Target, a DUF2277 domain-containing protein: MCRNIKTLFNFEPEATEDEIHASALQFVRKLSGFNKPSQANEAAFDRAVAEVAEAARKLLTSLHTHAPARDREAEAEKAKERSRLRFG

Starting nanobody, numbered sequentially along the chain: QVQLVESGGGLVQAGGSLRLSCAASGSSIKDSAVGWYRQAPGKQREVVATSSGDGDTLYADSVKGRFTISRDNDKNTVDLQMNNLKPEDTADYYCRARLYIGGGGIRSYWGQGTQVTVSS

Here is the predicted structure of the unmutated complex.
């Protein structure tokens, strides 16, 4: 399971810029092993985050479905309940 | 700002045809999912037909073989050709586009609707 990268497609309201960027950042952190890049790798790291975010944005705007959109607030409450049961 | 304007609705006899058109302005629909939805009185809005950013299409089972969605990225339009219309196709028809707006993220935009009435 890829912790901290959540499904963004088919929610109401739609995915925000911050959500898309956060997902891209988590992906790049996971692959690189850097939580925060060194100064020597900062340019490569930042470029990778931007490129992954752009790819994610294109994916999310291009997809379509017959399924009704999921309620973001209701899904957030489900996630909090799962976290509470796991850690609580 | 972003606007979607539907046209082409009206009254038609069963078995007839109509072509709905949706003109988008304020942003390009290129590479974005676009589609047509409908809402009959007393019912929930339902999907009729959609076109993915790559041009793949999906249709509700009730309209397959009778309706055709098409897009023209150069004209920034999405059309719905409706053939062999039935009284149950009577509804308000809405255009939707899922567009990326920099700084604000992805948003769904809806037109104001165009009425289609199919008489028996």
């Amino acid at each position: 399971m890829c912790r901290n990268i959540k499904t963004l497609f088919n929610f109401e309201p739609e995915a925000t810029e911050d959500e898309i960027h956060a997902s891209a950042l988590q992906f790049v952190r996971k692959l690189s092993g850097f939580n925060k890049p060194s100064q020597a790798n900062e340019a490569a790291f930042d470029r990778a985050v931007a490129e992954v975010a752009e790819a994610a944005r294109k994916l999310l705007t291009s997809l379509h479905t017959h399924a009704p959109a999921r309620d973001r607030e209701a899904e957030a409450e489900k996630a909090k309940e799962r976290s509470r049961l796991r850690f609580g | 700002q972003v606007q979607l304007v539907e046209s082409g609705g009206g009254l038609v006899q069963a078995g007839g045809s109509l072509r709905l058109s949706c003109a988008a302005s304020g942003s390009s629909i290129k590479d974005s999912a676009v589609g047509w939805y409908r809402q009959a009185p007393g019912k929930q809005r339902e999907v009729v037909a959609t076109s993915s950013g790559d041009g793949d299409t999906l249709y509700a089972d009730s309209v397959k073989g009778r309706f055709t969605i098409s897009r023209d990225n150069d004209k920034n339009t999405v059309d719905l050709q409706m053939n062999n219309l039935k009284p149950e196709d009577t509804a308000d028809y809405y255009c939707r586009a899922r567009l990326y707006i920099g700084g604000g993220g992805i948003r769904s935009y809806w037109g104001q609707g165009t009425q289609v009435t199919v008489s028996s």

The structures and binding outcomes here are all computed predictions, with no measurements behind them.

## Step 1: S52L/D56Y

In the binder's CDR2, S52 rests against target H64 and makes a backbone hydrogen bond to it, while D56 only grazes it. With S52L/D56Y, the binder is predicted to hold the target far less firmly. No reliable bound structure emerges, so crowding near H64 is only a guess. The starting design remains the parent sequence.

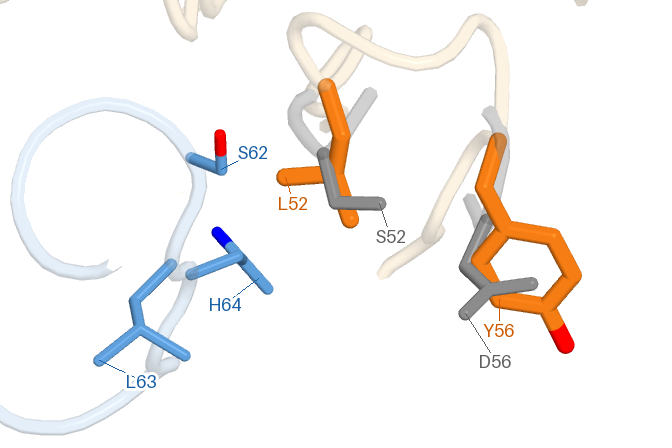
S52L/D56Y near target S62, L63 and H64, with old side chains gray, new ones orange and target residues blue. The close-ups each come from a single predicted structure, whose polar contacts are dashed; only those that persist from model to model count as bonds in the text.

## Step 2: G53T/G103Y

Binder G53 shares a backbone hydrogen bond with target S62, and G103 in CDR3 brushes target E17. With both edits applied, predicted binding is sharply reduced, and they are dropped. The model cannot place this variant with confidence. Glycine allows tight turns and close approaches, which either replacement might prevent.

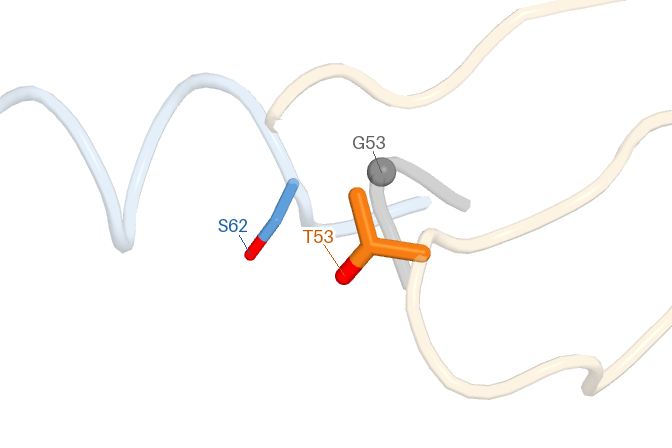
G53T beside target S62.

## Step 3: L58Y/G103N

Binder L58 lies along target H64, T65 and H66, while G103 skims target E17. Our read on L58Y/G103N is a loss in predicted affinity, so the parent sequence stays. The new contacts are uncertain. Tyrosine may fit the target loop poorly, or CDR3 may need its glycine.

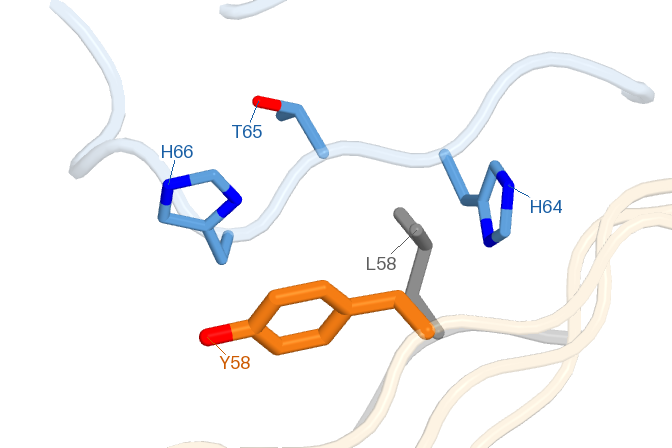
L58Y beside target H64, T65 and H66.

## Step 4: R107E/S108A

Binder S108 hydrogen-bonds to target E14, which R107 hardly reaches. According to the structural model, R107E/S108A decreases binding, and the pair is set aside. No dependable complex results. Alanine has no hydroxyl to offer E14, a plausible cost, though it cannot be separated from the charge reversal next door.

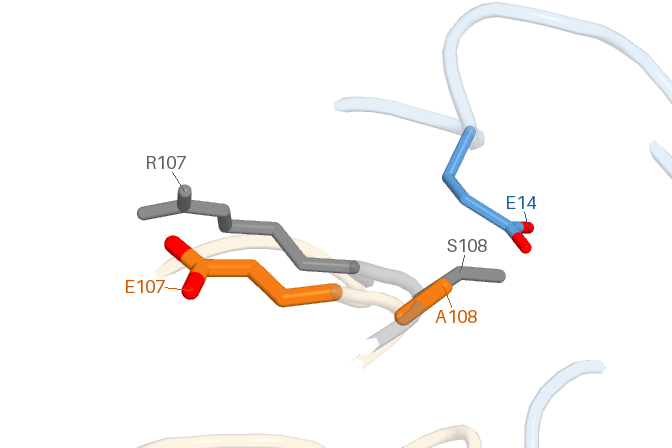
R107E/S108A near target E14.

## Step 5: S52F/I106M

Binder S52 contacts target H64. Binder I106 nestles among target E14, I20, L60 and T61, its backbone bonded to that of A15. Our model estimates that S52F/I106M greatly diminishes binding, so neither edit is kept. The binding mode is unresolved. Phenylalanine may be too large, or flexible methionine may fill the hydrophobic patch less well than isoleucine.

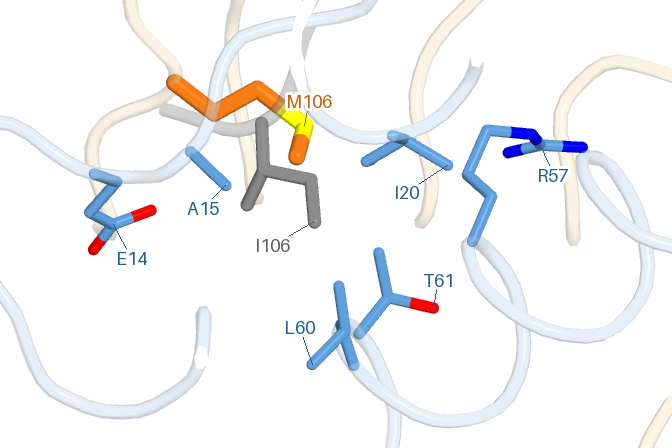
I106M among target E14, A15, I20, R57, L60 and T61.

## Step 6: A33V/R98V

Binder A33 in CDR1 pairs backbones with target T61. Binder R98 forms a salt bridge with target E14, leans on F9 and hydrogen-bonds to the backbone of L60 and L63. With A33V/R98V, the binder is expected to grip far less firmly, and the pair is rejected. There is no convincing pose, but valine cannot reproduce arginine's polar network, making R98V the likelier cause.

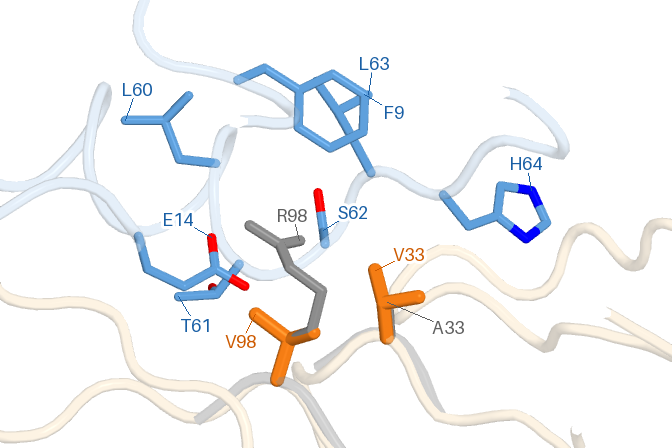
A33V/R98V laid onto the earlier pose, near target F9, E14 and L60 through H64.

## Step 7: G53A/G102R

Binder G53 meets target S62 through the backbone alone, and G102 has no lasting target contact. With G53A/G102R applied, modelled binding is enhanced, and both edits enter the parent sequence.

A53 keeps the hydrogen bond and now presses against S62, while R102 just reaches target E17. Binder D31 gains a backbone bond to target T61, and binder T50 bonds and packs with target H66. Binder Y59 loses its bond to H66, and Y100 lets go of E17. The added methyl plausibly tightens the fit, although neither edit is tested alone.

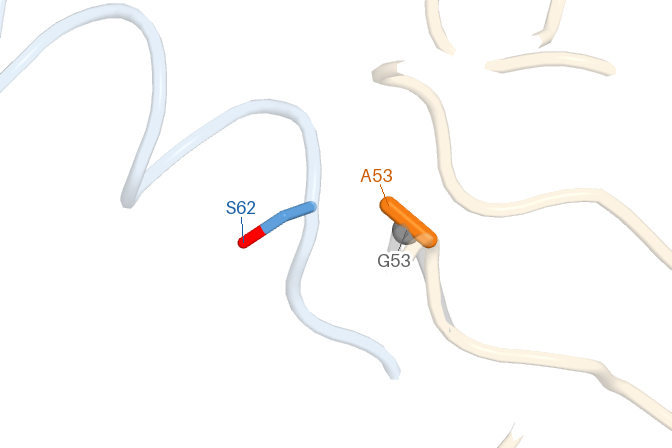
G53A beside target S62.

## Step 8: L58I/I106K

Binder L58 touches target H64 and H66, and I106 covers the patch around target I20 and L60. The prediction for L58I/I106K reads as a large loss in affinity, so the parent sequence stands. No trustworthy complex is found. Burying a charged lysine among hydrophobic side chains is the more obvious suspect.

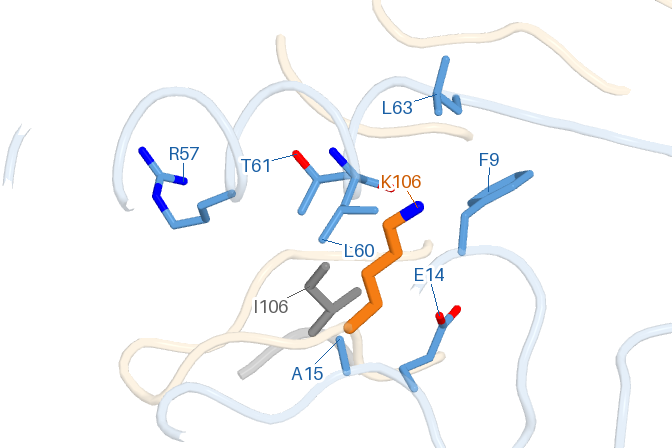
I106K laid onto the earlier pose, near target F9, E14, A15, L60 and T61.

## Step 9: T57G/G105D

Binder T57 grazes target H64, and G105 passes lightly over target A15, T16 and E17. According to the structural model, T57G/G105D strongly decreases binding, and the variant is discarded. Its placement is uncertain. Aspartate might crowd this stretch or be repelled by E17, while glycine might loosen CDR2.

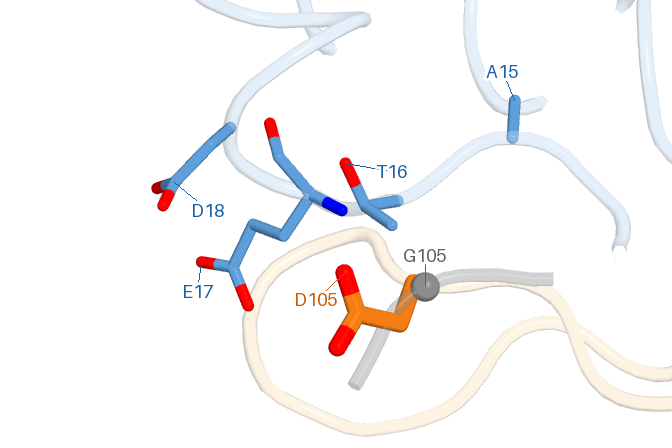
G105D laid onto the earlier pose, near target A15, T16, E17 and D18.

## Step 10: L99G/Y100V

Binder L99 has marginal contact with target T61, and Y100 leans on target R57. Our model estimates that L99G/Y100V diminishes binding, so it is not adopted. Both new residues retain those contacts, but binder D31 and A33 lose their hydrogen bonds to T61, and binder T50 stops packing against target H64. New packing, of A33 on T61 and binder S108 on target E14, apparently fails to compensate. The larger side chains may help position the neighboring loops.

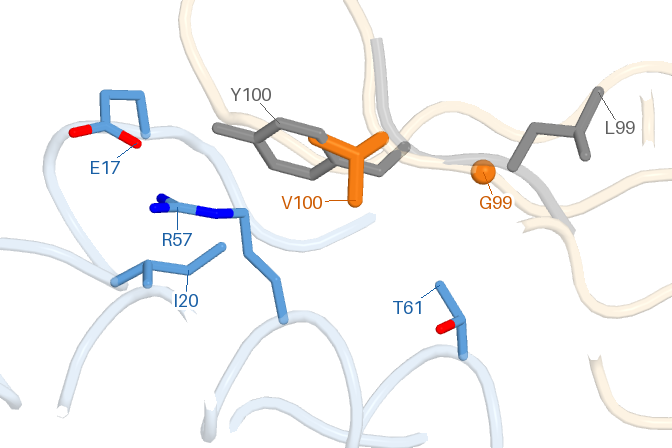
L99G/Y100V near target E17, I20, R57 and T61.

## Step 11: A53V/G105A

Binder A53 bonds to and sits against target S62, while G105 skims target A15 through E17. With A53V/G105A, the binder's predicted hold is much weaker, and both edits are dropped. No clear binding mode remains. This second loss involving G105 suggests that it has little room for a side chain, though valine may contribute.

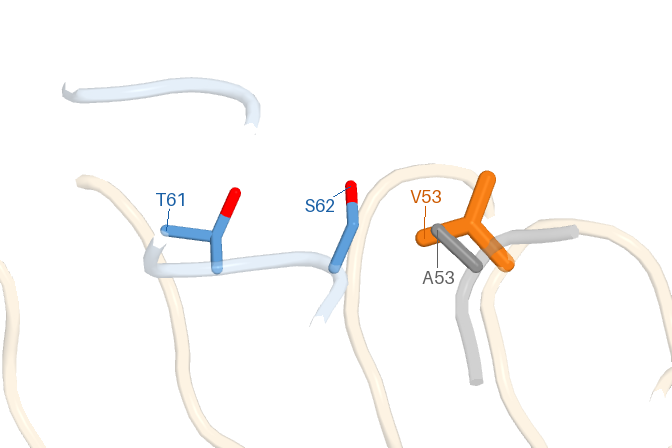
A53V near target T61 and S62.

## Step 12: D31Q/L58E

Binder D31 makes a backbone hydrogen bond to target T61, and L58 rests on target H64 and H66. With D31Q/L58E applied, computed binding is reduced, leaving the parent sequence unchanged. Q31 preserves its bond. E58 packs against H66 and adds a backbone bond there, but leaves H64, to which binder S52 also loses its bond. A poorer hold on H64 may outweigh the restored bond from binder Y100 to target E17.

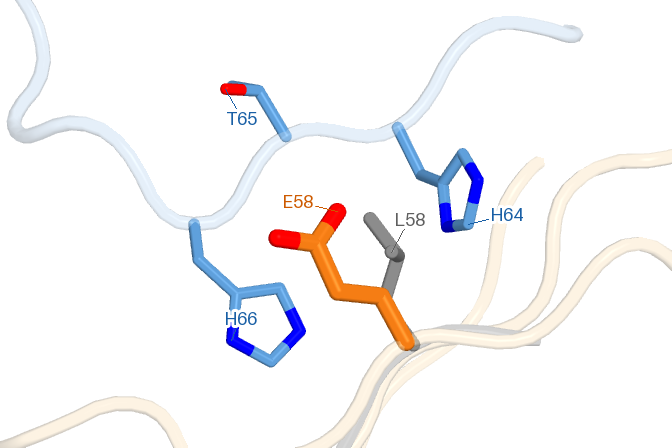
L58E beside target H64, T65 and H66.

## Step 13: S52N/T57G

Binder S52 has packing and a backbone hydrogen bond with target H64, which T57 only brushes. Our read on S52N/T57G is a gain in predicted affinity, and both edits join the parent sequence. The new residues make the same contacts as the old, and binder Y100 regains its hydrogen bond to target E17. The local contacts do not explain the gain. Since T57G is tolerated here, G105D becomes the likelier problem in step 9.

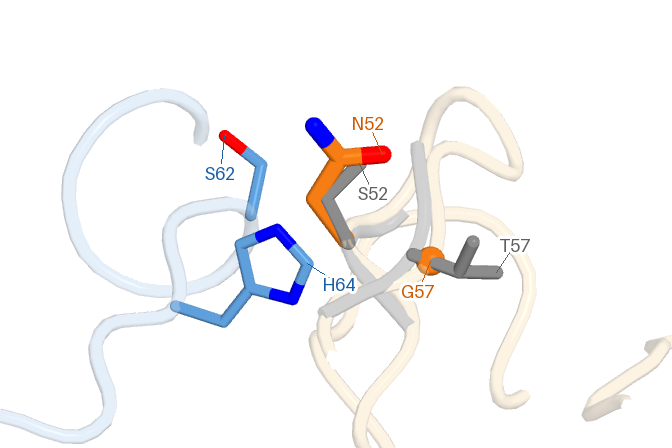
S52N/T57G near target S62 and H64.

## Step 14: N52K/G103M

Binder N52 holds target H64, and G103 now has a backbone hydrogen bond to target E17. According to the structural model, N52K/G103M greatly decreases binding, so neither is retained. Both positions lose their bonds and keep only glancing contact, and binder T50 loses its bonds to target H64 and H66. Binder R98 adds contacts with target F9, N10 and E14. Long, charged lysine may unseat CDR2, and methionine may distort the CDR3 turn.

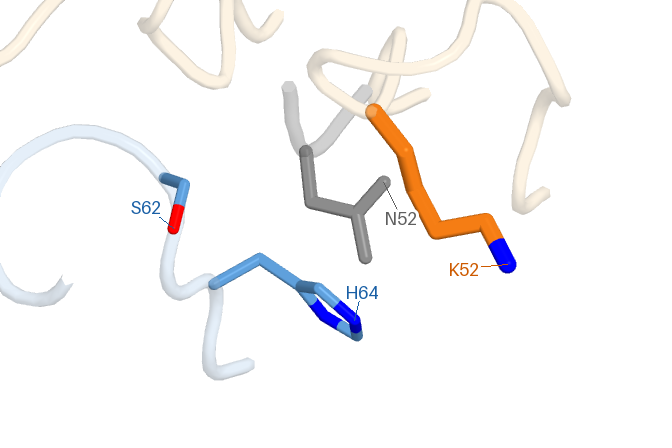
N52K near target S62 and H64.

## Step 15: N52I/S108N

Binder N52 bonds and packs with target H64, whereas S108 now scarcely meets target E14. Our model estimates that N52I/S108N severely diminishes binding, and the parent sequence stays. The contacts cannot be read reliably, but the result fits a preference for compact polar residues at position 52.

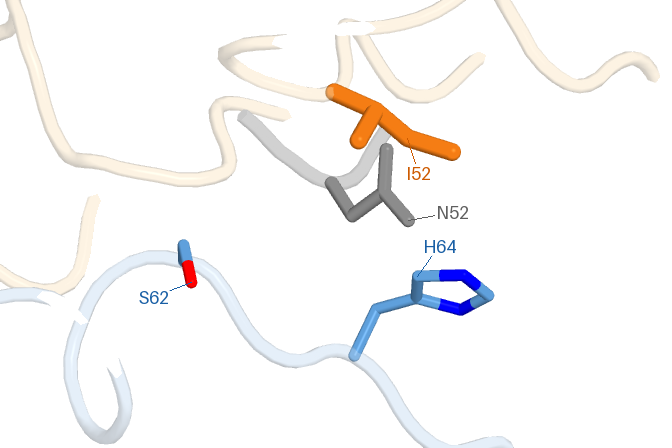
N52I near target S62 and H64.

## Step 16: S32T/L58Q

Binder S32 lightly touches target T61 and S62, and L58 lies against target T65 and H66. With S32T/L58Q, the binder is predicted to hold on far less firmly, and the pair is rejected. The model settles on no credible complex. Glutamine may give up leucine's nonpolar packing, or threonine may crowd CDR1.

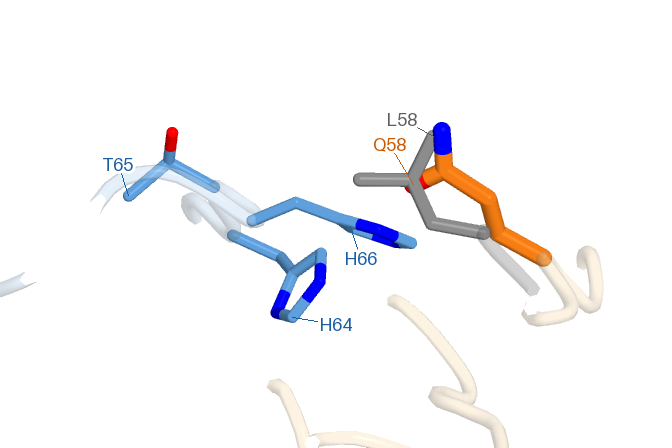
L58Q beside target H64, T65 and H66.

## Step 17: G104R/R107E

Binder G104 grazes target T16 and E17, and R107 has no persistent target contact. With G104R/R107E applied, binding is expected to be enhanced, and both edits pass into the parent sequence. R104 forms a backbone-to-backbone hydrogen bond with E17, while E107 makes no stable contact. That bond, and perhaps positive charge near an acidic stretch, could explain the gain, though the two edits are not separated.

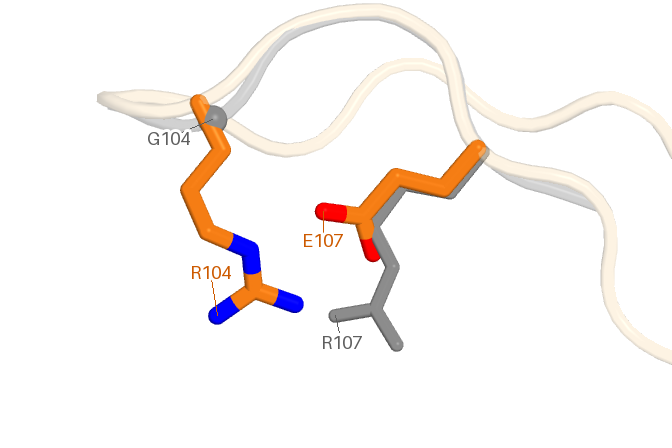
G104R/R107E, with no target residue close enough to be drawn.

## Step 18: A53G/L99G

Binder A53 has packing and a backbone bond with target S62, and L99 just reaches target T61. The prediction for A53G/L99G reads as a large loss in affinity, so both are discarded. G53 loses steady contact, G99 still grazes T61, and binder S108 regains a bond to target E14. The methyl at 53 probably helps seat CDR2, but L99G also features in an earlier loss.

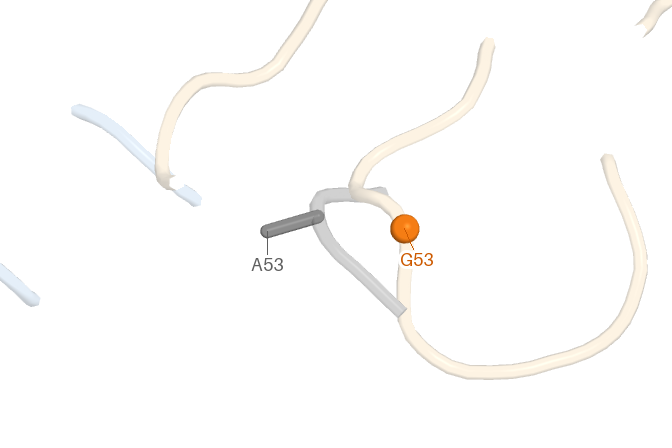
A53G with the old binder laid onto the new pose and no target residue close enough to be drawn.

## Step 19: A53T/S108Q

Binder A53 sits bonded against target S62, while S108 makes only faint contact with target E14. According to the structural model, A53T/S108Q leaves binding about the same, and the parent sequence is retained. T53 preserves both S62 contacts, which points toward G103Y as the trouble in step 2. Q108 bonds and packs with E14, but binder R96 loses its salt bridge there and R98 its bond to the backbone of target L63. These changes may cancel out.

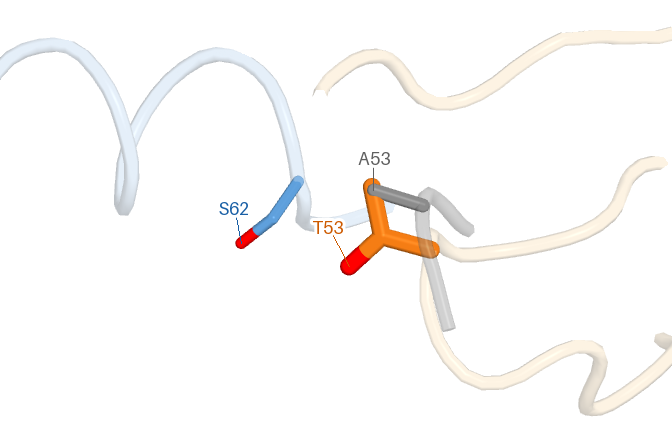
A53T beside target S62.

## The best design and what the target wants

The best design carries S52N/G53A/T57G/G102R/G104R/R107E. It is predicted to bind far better than the start, with moderate confidence in the modelled interface.

Final sequence: QVQLVESGGGLVQAGGSLRLSCAASGSSIKDSAVGWYRQAPGKQREVVATSNADGDGLYADSVKGRFTISRDNDKNTVDLQMNNLKPEDTADYYCRARLYIRGRGIESYWGQGTQVTVSS

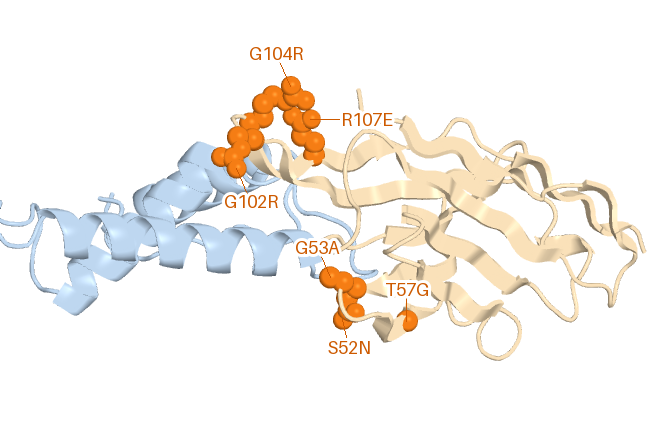
The whole final complex, with the target pale blue, the binder pale orange and side chains that differ from the start as orange spheres.

Every step pairs two edits, so preferences at single positions are inferences. Along the target's S62 to H66 loop, the predictions favor compact polar asparagine at binder position 52, alanine or threonine at 53, and leucine at 58. Binder T50 and V47 also engage this loop, and the backbone of A33 holds target T61.

In CDR3, they favor keeping R96 and R98 paired with target E14, hydrophobic I106 against target I20 and L60, and L99 beside Y100, which spans target E17 and R57. Binder G103 and R104 add backbone bonds to E17.

The predictions argue against bulky hydrophobic residues or lysine at binder position 52, replacing G103 or G105, and exchanging L58, R98 or I106, since every variant tried with such an edit fares worse than its parent sequence.